# A nanobody against a Desulfuromonadaceae RNA-binding protein

Our starting design is a nanobody modelled against an RNA-binding protein from Desulfuromonadaceae, possibly just one domain of it. All the structures and binding effects here are computed, not measured.

The target: MLVDFYVGNIAFETTEEELQKLFEVAGKVRSIHMITDHQTGQFKGCAYVKMADVKVREVVDTLDGALLGPRKIEVSEARPQKPGPPARPGSGKKPNRPGKRRL

The starting nanobody: QVQLQESGGGLVQAGGSLRLSCAASGYTSSIIYMGWYRQAPGKEREFVAAIVLEDLTYYADSVKGRFTISRDNAKNTVYLQMNSLKPEDTAVYYCAAQLPKRPPRVYWGQGTQVTVSS

Backbone model:
């Protein structure tokens, strides 16, 4: 079973190999996609990590907020972006108000 | 719990060297990060250097080429060799360690003063 993770706030000097070594603490890494700017090719400080036979909660609990050099990385499950369900009456929970957002 | 004990700070003239040590004790079996931060008066604590896992090293640009971080795996001890010291390196140096627990927990030492006179 393969699970994808989004990883943010990665220091720009971090290499794919270094990120892989860190994630291997939490389980088997299948692949890493380092996200780059389309025009410049520069690393944008975020990546997708594909892992095999892992539990999402355990990976996130181990690695979200982990220090990698000067930065705490951010780790969450990357789910395929699905088309949103059709808007339904009552499916939105937030008030539609100008200006301020209140909970 | 993890306790961190720094040593090796002091007063040194510009161009001199110091070696800081940080020994981790207590519940150390899963420490994956050890590093150094520093804080000068009136400034925020800033990153200096870190070693991740066994051998991934990181340095702030301001210390690259002058400072070397190393680790004694048998002792859960990290060292910071500081060469070519400048007055701008004057700060309290703090050791940090992190365990991969939920939430990831950072432990800090009490700090050791480094003063570089011109």
């Amino acid at each position: 079973m393969l699970v994808d993770f989004y990883v943010g706030n990665i220091a720009f000097e971090t290499t794919e190999e270094e990120l892989q070594k860190l994630f291997e603490v939490a389980g088997k890494v299948r692949s890493i996609h380092m996200i780059t700017d389309h025009q410049t090719g520069q690393f944008k400080g975020c990546a997708y990590v594909k892992m095999a036979d892992v539990k999402v909660r355990e990976v996130v609990d181990t690695l979200d907020g982990a220090l990698l050099g000067p930065r705490k990385i951010e780790v969450s499950e990357a789910r395929p972006q699905k088309p949103g369900p059709p808007a339904r009456p009552g499916s939105g929970k937030k008030p539609n108000r100008p200006g301020k957002r209140r909970l | 719990q993890v306790q961190l004990q720094e040593s090796g700070g002091g007063l040194v003239q510009a161009g001199g060297s110091l070696r800081l040590s940080c020994a981790a004790s207590g519940y150390t079996s899963s420490i994956i990060y050890m590093g150094w931060y520093r804080q000068a008066p009136g400034k925020e604590r800033e990153f200096v250097a870190a070693i991740v896992l066994e051998d991934l090293t990181y340095y702030a640009d301001s210390v690259k080429g002058r400072f070397t971080i190393s680790r004694d795996n048998a002792k859960n001890t990290v060292y910071l060799q500081m060469n070519s010291l400048k007055p701008e390196d004057t700060a309290v140096y703090y050791c940090a360690a992190q365990l991969p627990k939920r939430p990831p927990r950072v432990y800090w030492g009490q700090g050791t003063q480094v003063t570089v006179s011109s």

We number sequentially along each chain. The nanobody's Y33 (CDR1), F47 (framework), and V52 and Y58 (CDR2) gather around a target strand and loop, L67 to P70, while Q98 (CDR3) hydrogen-bonds to the strand's backbone. CDR2 also leans on the target helix bearing E18 and K21, and CDR3 reaches another at D61 and T62. This design is our first lead.

## Trial 1: Y33->F, P103->N

Y33 rests on the target's L67 and G69, hydrogen-bonding to the G69 backbone; P103, in CDR3, has no steady contact. The mutant should bind more avidly than the current lead, and both changes carry forward. F33 keeps the packing without the hydrogen bond, suggesting that the ring matters more than the hydroxyl. N103 stays unengaged. Elsewhere, Y58 gains the target's P70, and R102 loses its salt bridge to target D61.

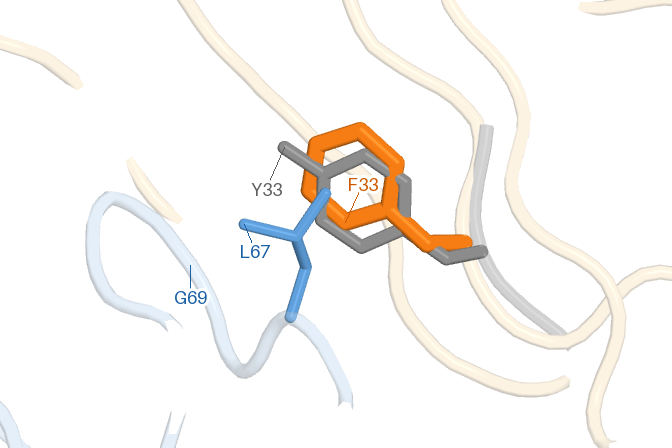
Y33->F beside target L67 and G69, with the old side chain gray, the new one orange and target residues blue. Throughout, dashed lines are the polar contacts of just the one model drawn; some don't hold up in repeat predictions, and the text doesn't count them.

## Trial 2: F33->I, P100->N

F33 covers the target's L67 and G69, while CDR3's P100 grazes target T62. Our calculations indicate that these changes strongly disfavor complex formation. No reliable pose emerges; perhaps branched isoleucine cannot replace a flat ring against glycine.

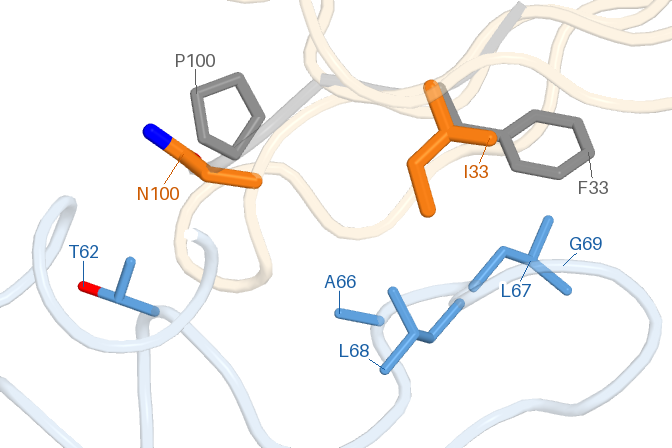
F33->I and P100->N, overlaid on the earlier pose near target T62 and L67 to G69.

## Trial 3: F33->I, Y58->W, P104->L

Alongside F33, Y58 lies on the target's L68 to P70 and hydrogen-bonds to its E18; CDR3's P104 meets target G65. This variant is predicted to associate far less readily than the current lead. Its placement is uncertain, and altering both rings may spoil the fit around the loop.

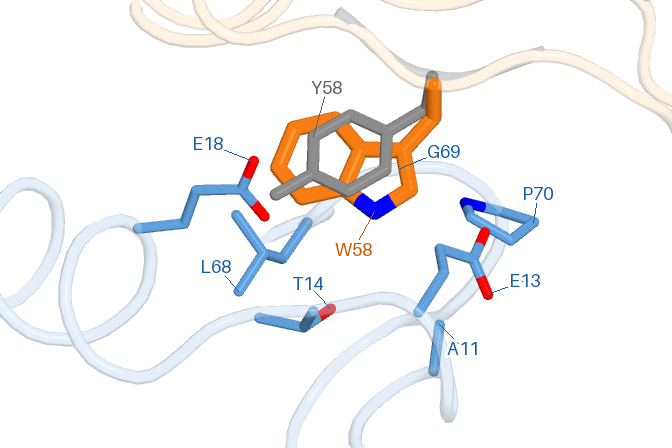
Y58->W, overlaid on the earlier pose near target E18 and L68 to P70.

## Trial 4: D55->T, P104->I

CDR2's D55 forms a salt bridge with the target's K21, and P104 sits against target G65. The mutant should bind far less avidly. T55 loses contact, I104 only brushes target D64 and G65, and F33 slips off target G69. That loosening at several points may be the cost.

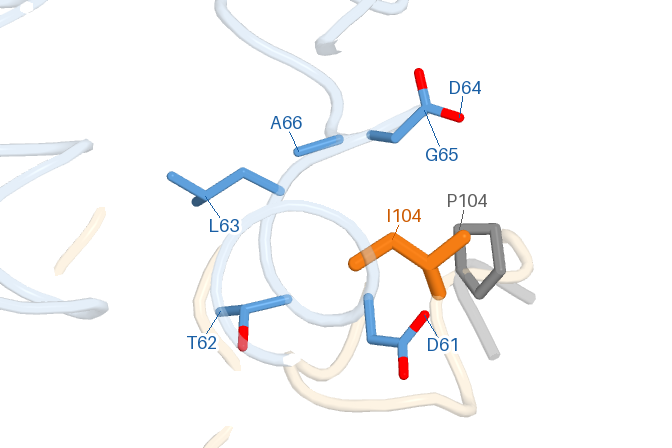
P104->I near target D64 and G65.

## Trial 5: V52->W, L56->D

V52 touches the target's L68, and L56 lies against its E18 and K21. We calculate that this pair strongly disfavors binding, leaving no dependable pose. Tryptophan may crowd valine's space, and aspartate puts a negative charge near the target's glutamate.

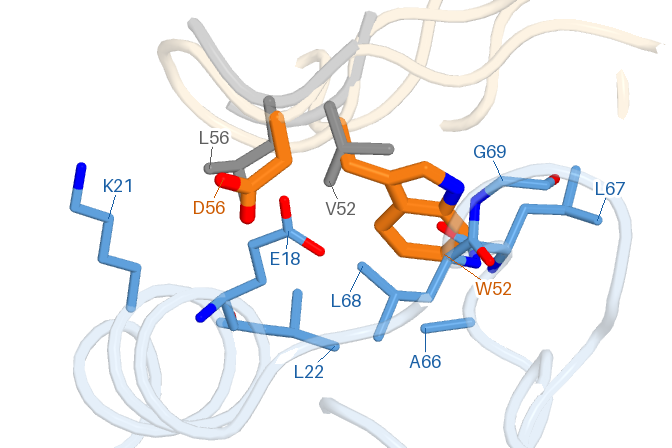
V52->W and L56->D, overlaid on the earlier pose near target E18, K21 and L68.

## Trial 6: V52->T, R102->M

V52 again meets the target's L68; R102 rests on target D61, near the like-charged target R57. Predicted association falls far below the current lead's, with no trustworthy pose. Threonine is valine's size, so its polarity beside a leucine may hurt, though methionine could contribute.

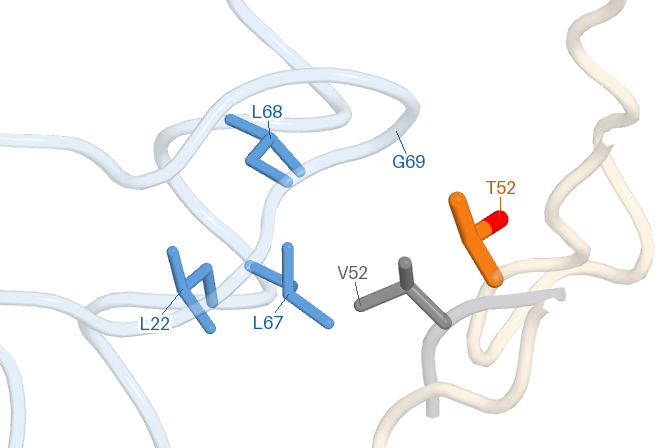
V52->T near target L22 and L68.

## Trial 7: L53->H, D55->S, Y58->W

L53 packs against the target's K21, D55 pairs with that lysine's charge, and Y58 spans target E18 and the loop. The mutant should bind much less avidly. The model cannot place it convincingly, and three changes in CDR2 leave the cause unresolved.

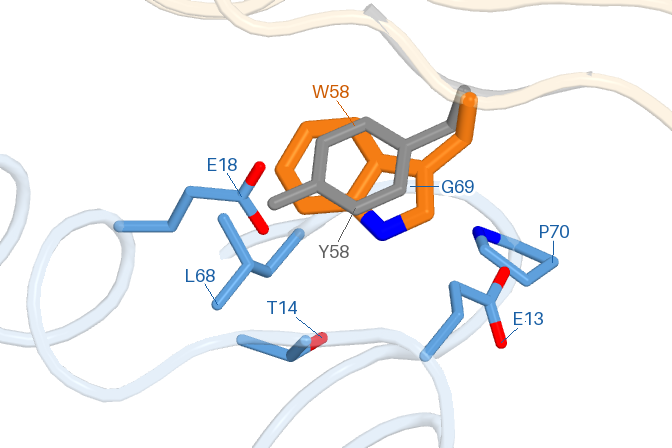
Y58->W, overlaid on the earlier pose near target E18, L68 and G69.

## Trial 8: L53->K, L56->V

Both leucines touch the target's K21, and L56 also touches its E18. Our calculations weigh heavily against complex formation and give no reliable pose. Lysine may repel K21, while valine may fall short of the helix.

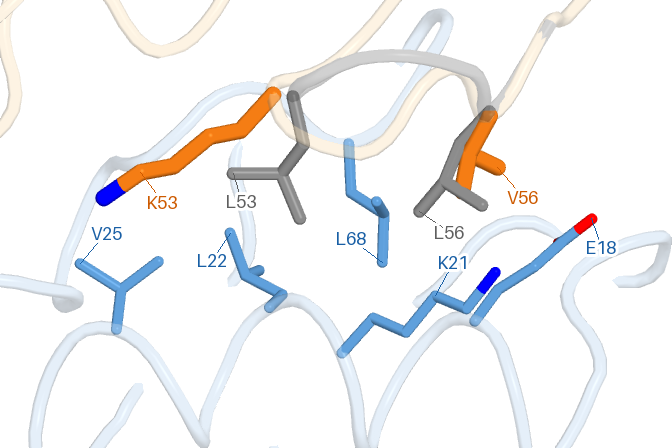
L53->K and L56->V, overlaid on the earlier pose near target E18 and K21.

## Trial 9: I32->L, L53->G

CDR1's I32 skims the target's L22, and L53 leans on its K21. The variant is expected to associate far less readily, and its pose is unresolved. Glycine removes the side chain that meets the lysine, plausibly the bigger disturbance.

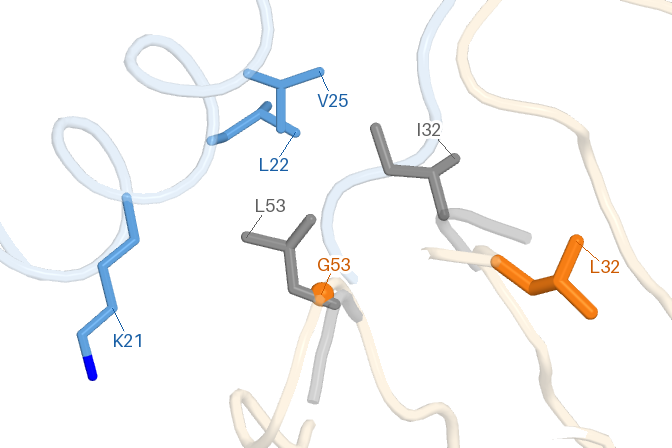
I32->L and L53->G, overlaid on the earlier pose near target K21 and L22.

## Trial 10: Y58->F, K101->G

Y58 hydrogen-bonds to the target's E18 and covers the loop; CDR3's K101 hardly reaches target D61 and T62. This mutant should bind more avidly, so it becomes the current lead. F58 still packs on target E18, L68 and G69, and G101 forms a backbone-to-backbone hydrogen bond with target D61, perhaps helped by glycine's flexibility. Both the Y58 hydrogen bond and the D55 salt bridge go, so neither seems essential.

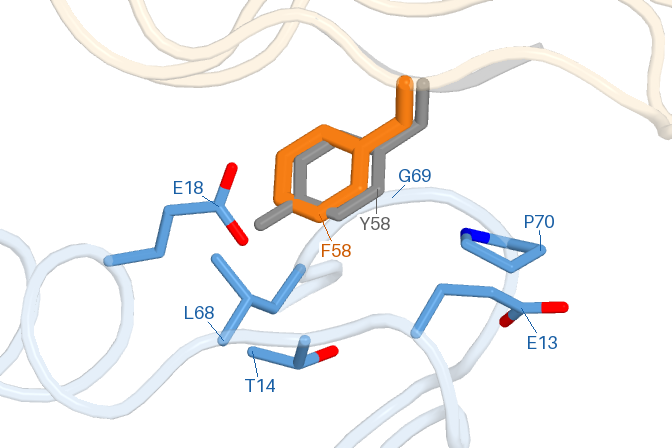
Y58->F beside target E18, L68 and G69.

## Trial 11: F58->A, Q98->I

F58 bridges the target's helix and loop, while Q98 hydrogen-bonds to the backbone of target G65 and L67. We calculate that complex formation is strongly disfavored, with no credible pose. Alanine lacks the ring and isoleucine's side chain cannot make those bonds; either loss could be responsible.

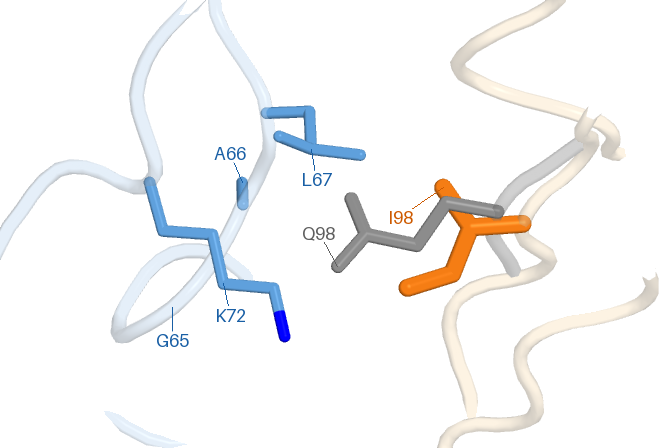
Q98->I, overlaid on the earlier pose near target G65 to L67.

## Trial 12: L53->F, L56->I, R102->F

L53 now touches the target's K21 and V25, L56 its E18 and K21, and R102 its D61. Modelled association is far poorer than the current lead's, and the placement is doubtful. All three replacements are hydrophobic, hinting that shape matters too.

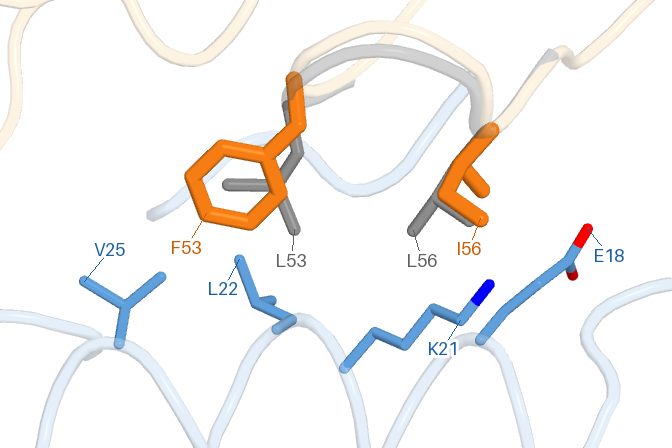
L53->F and L56->I, overlaid on the earlier pose near target E18, K21 and V25.

## Trial 13: T57->R, F58->G

CDR2's T57 just reaches the target's E18, which F58 contacts along with target L68 and G69. The mutant should bind far less avidly. No dependable pose appears, and any attraction between arginine and glutamate probably cannot repay the missing ring.

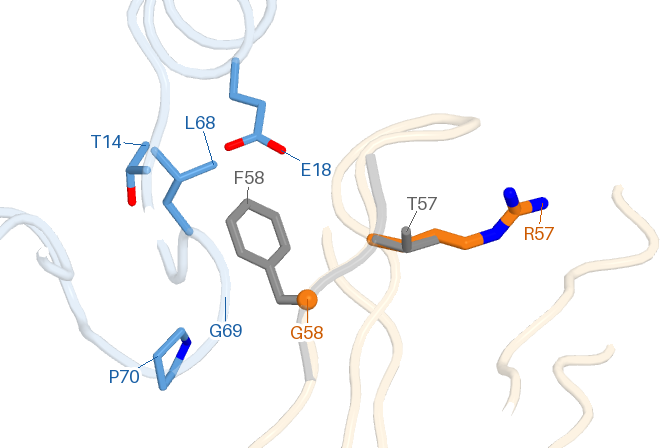
T57->R and F58->G, overlaid on the earlier pose near target E18, L68 and G69.

## Trial 14: P100->I, R105->I, V106->L

In CDR3, P100 grazes the target's T62, R105 has no steady partner, and V106 skims target L67 and K72. Our calculations indicate that these changes favor complex formation, and all three enter the current lead. I100 packs on target V25 and T62, and L106 on target L67. I105 stays unengaged, and G101 loses its hydrogen bond. Fuller hydrophobic contact probably explains the gain, though no change is tested alone.

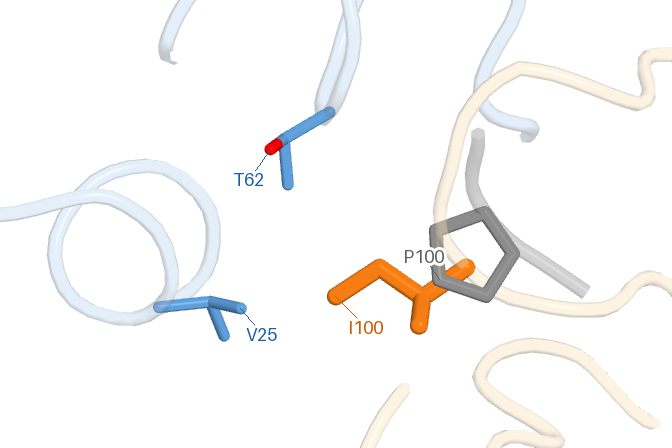
P100->I beside target V25 and T62.

## Trial 15: T28->I, R102->L, P104->E

CDR1's T28 has no steady contact, R102 holds the target's D61 by salt bridge and backbone hydrogen bond, and P104 brushes target G65. The variant is predicted to associate about as readily as the current lead, which we keep. None of the new residues engages steadily, but N103 now hydrogen-bonds to the backbone of target T62 and D64, possibly compensating.

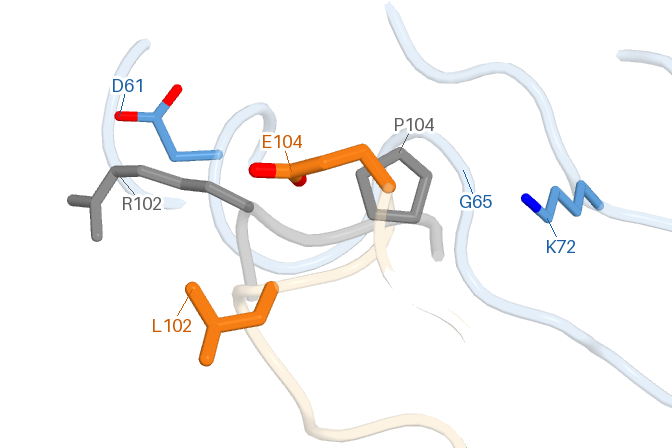
R102->L and P104->E near target D61 and G65.

## Trial 16: L56->F, P104->Y

L56 sits on the target's E18 and K21, with P104 lightly touching its G65. This mutant should bind less avidly. F56 adds target E17, Y104 makes no steady contact, and N103 makes the same backbone bonds as in the previous trial. R102 loses its packing and backbone bond with target D61, but the contacts do not clearly explain the decline.

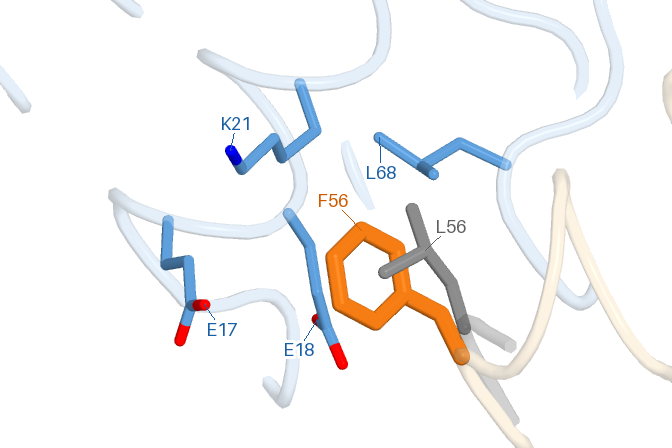
L56->F beside target E17, E18 and K21.

## Trial 17: G101->L, L106->Y

G101 lies lightly against the target's D61 and T62, and L106 packs on its L67. We calculate that this pair strongly disfavors binding. Y106 keeps L67, adds target K72 and hydrogen-bonds to target G65, yet L101 is unengaged and R102 loses its backbone bond to D61. The bulkier residues may displace CDR3.

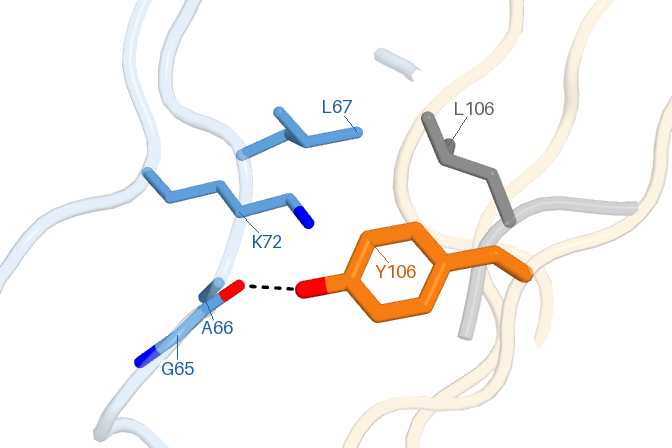
L106->Y near target G65, L67 and K72, with the old binder overlaid on the new pose.

## Trial 18: L53->D, L106->M

L53 contacts the target's K21, and L106 its L67. The variant is expected to associate far less readily, with no reliable pose. Aspartate could pair with lysine, but this spot may prefer nonpolar contact with the lysine's carbon chain. Methionine's part is unknown.

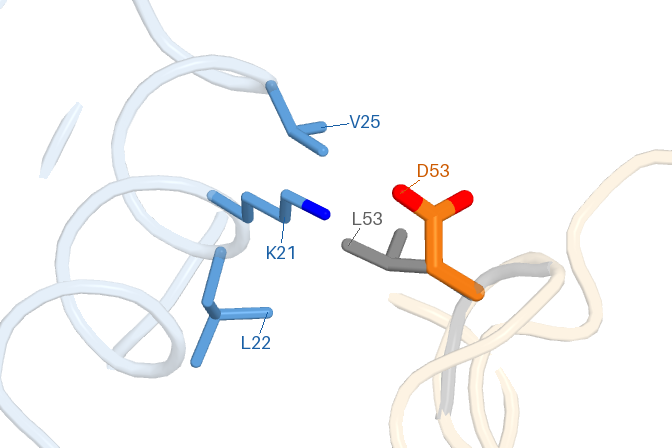
L53->D, overlaid on the earlier pose near target K21 and V25.

## What this target wants

The best design comes from trial 14 and is predicted to bind far better than the start, in a confidently modelled pose. It carries Y33->F, Y58->F, P100->I, K101->G, P103->N, R105->I and V106->L.

Its sequence: QVQLQESGGGLVQAGGSLRLSCAASGYTSSIIFMGWYRQAPGKEREFVAAIVLEDLTFYADSVKGRFTISRDNAKNTVYLQMNSLKPEDTAVYYCAAQLIGRNPILYWGQGTQVTVSS

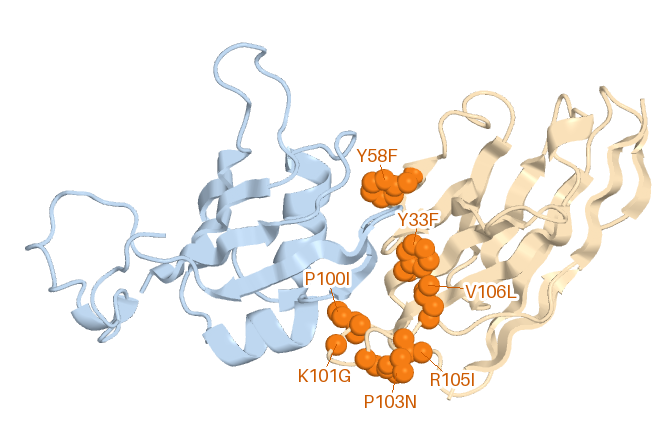
The final complex, with the target pale blue, the nanobody pale orange and changed side chains as orange spheres.

The predictions favor a largely nonpolar grip on the target's L67 to P70: phenylalanines at nanobody positions 33, 47 and 58, a compact valine at 52, and leucine at 106. Q98 supplies hydrogen bonds to the strand's backbone. Leucines at 53 and 56 suit the helix at target E18 and K21, despite its charges, and isoleucine at 100 reaches target V25 and T62. Small G101 accompanies a gain, while R102's salt bridge to target D61 appears replaceable.

The predictions argue against removing the rings at 33 and 58, enlarging 58 to tryptophan, or changing the size or polarity of 52, 53 and 56. Because every trial combines changes, these preferences remain inferences.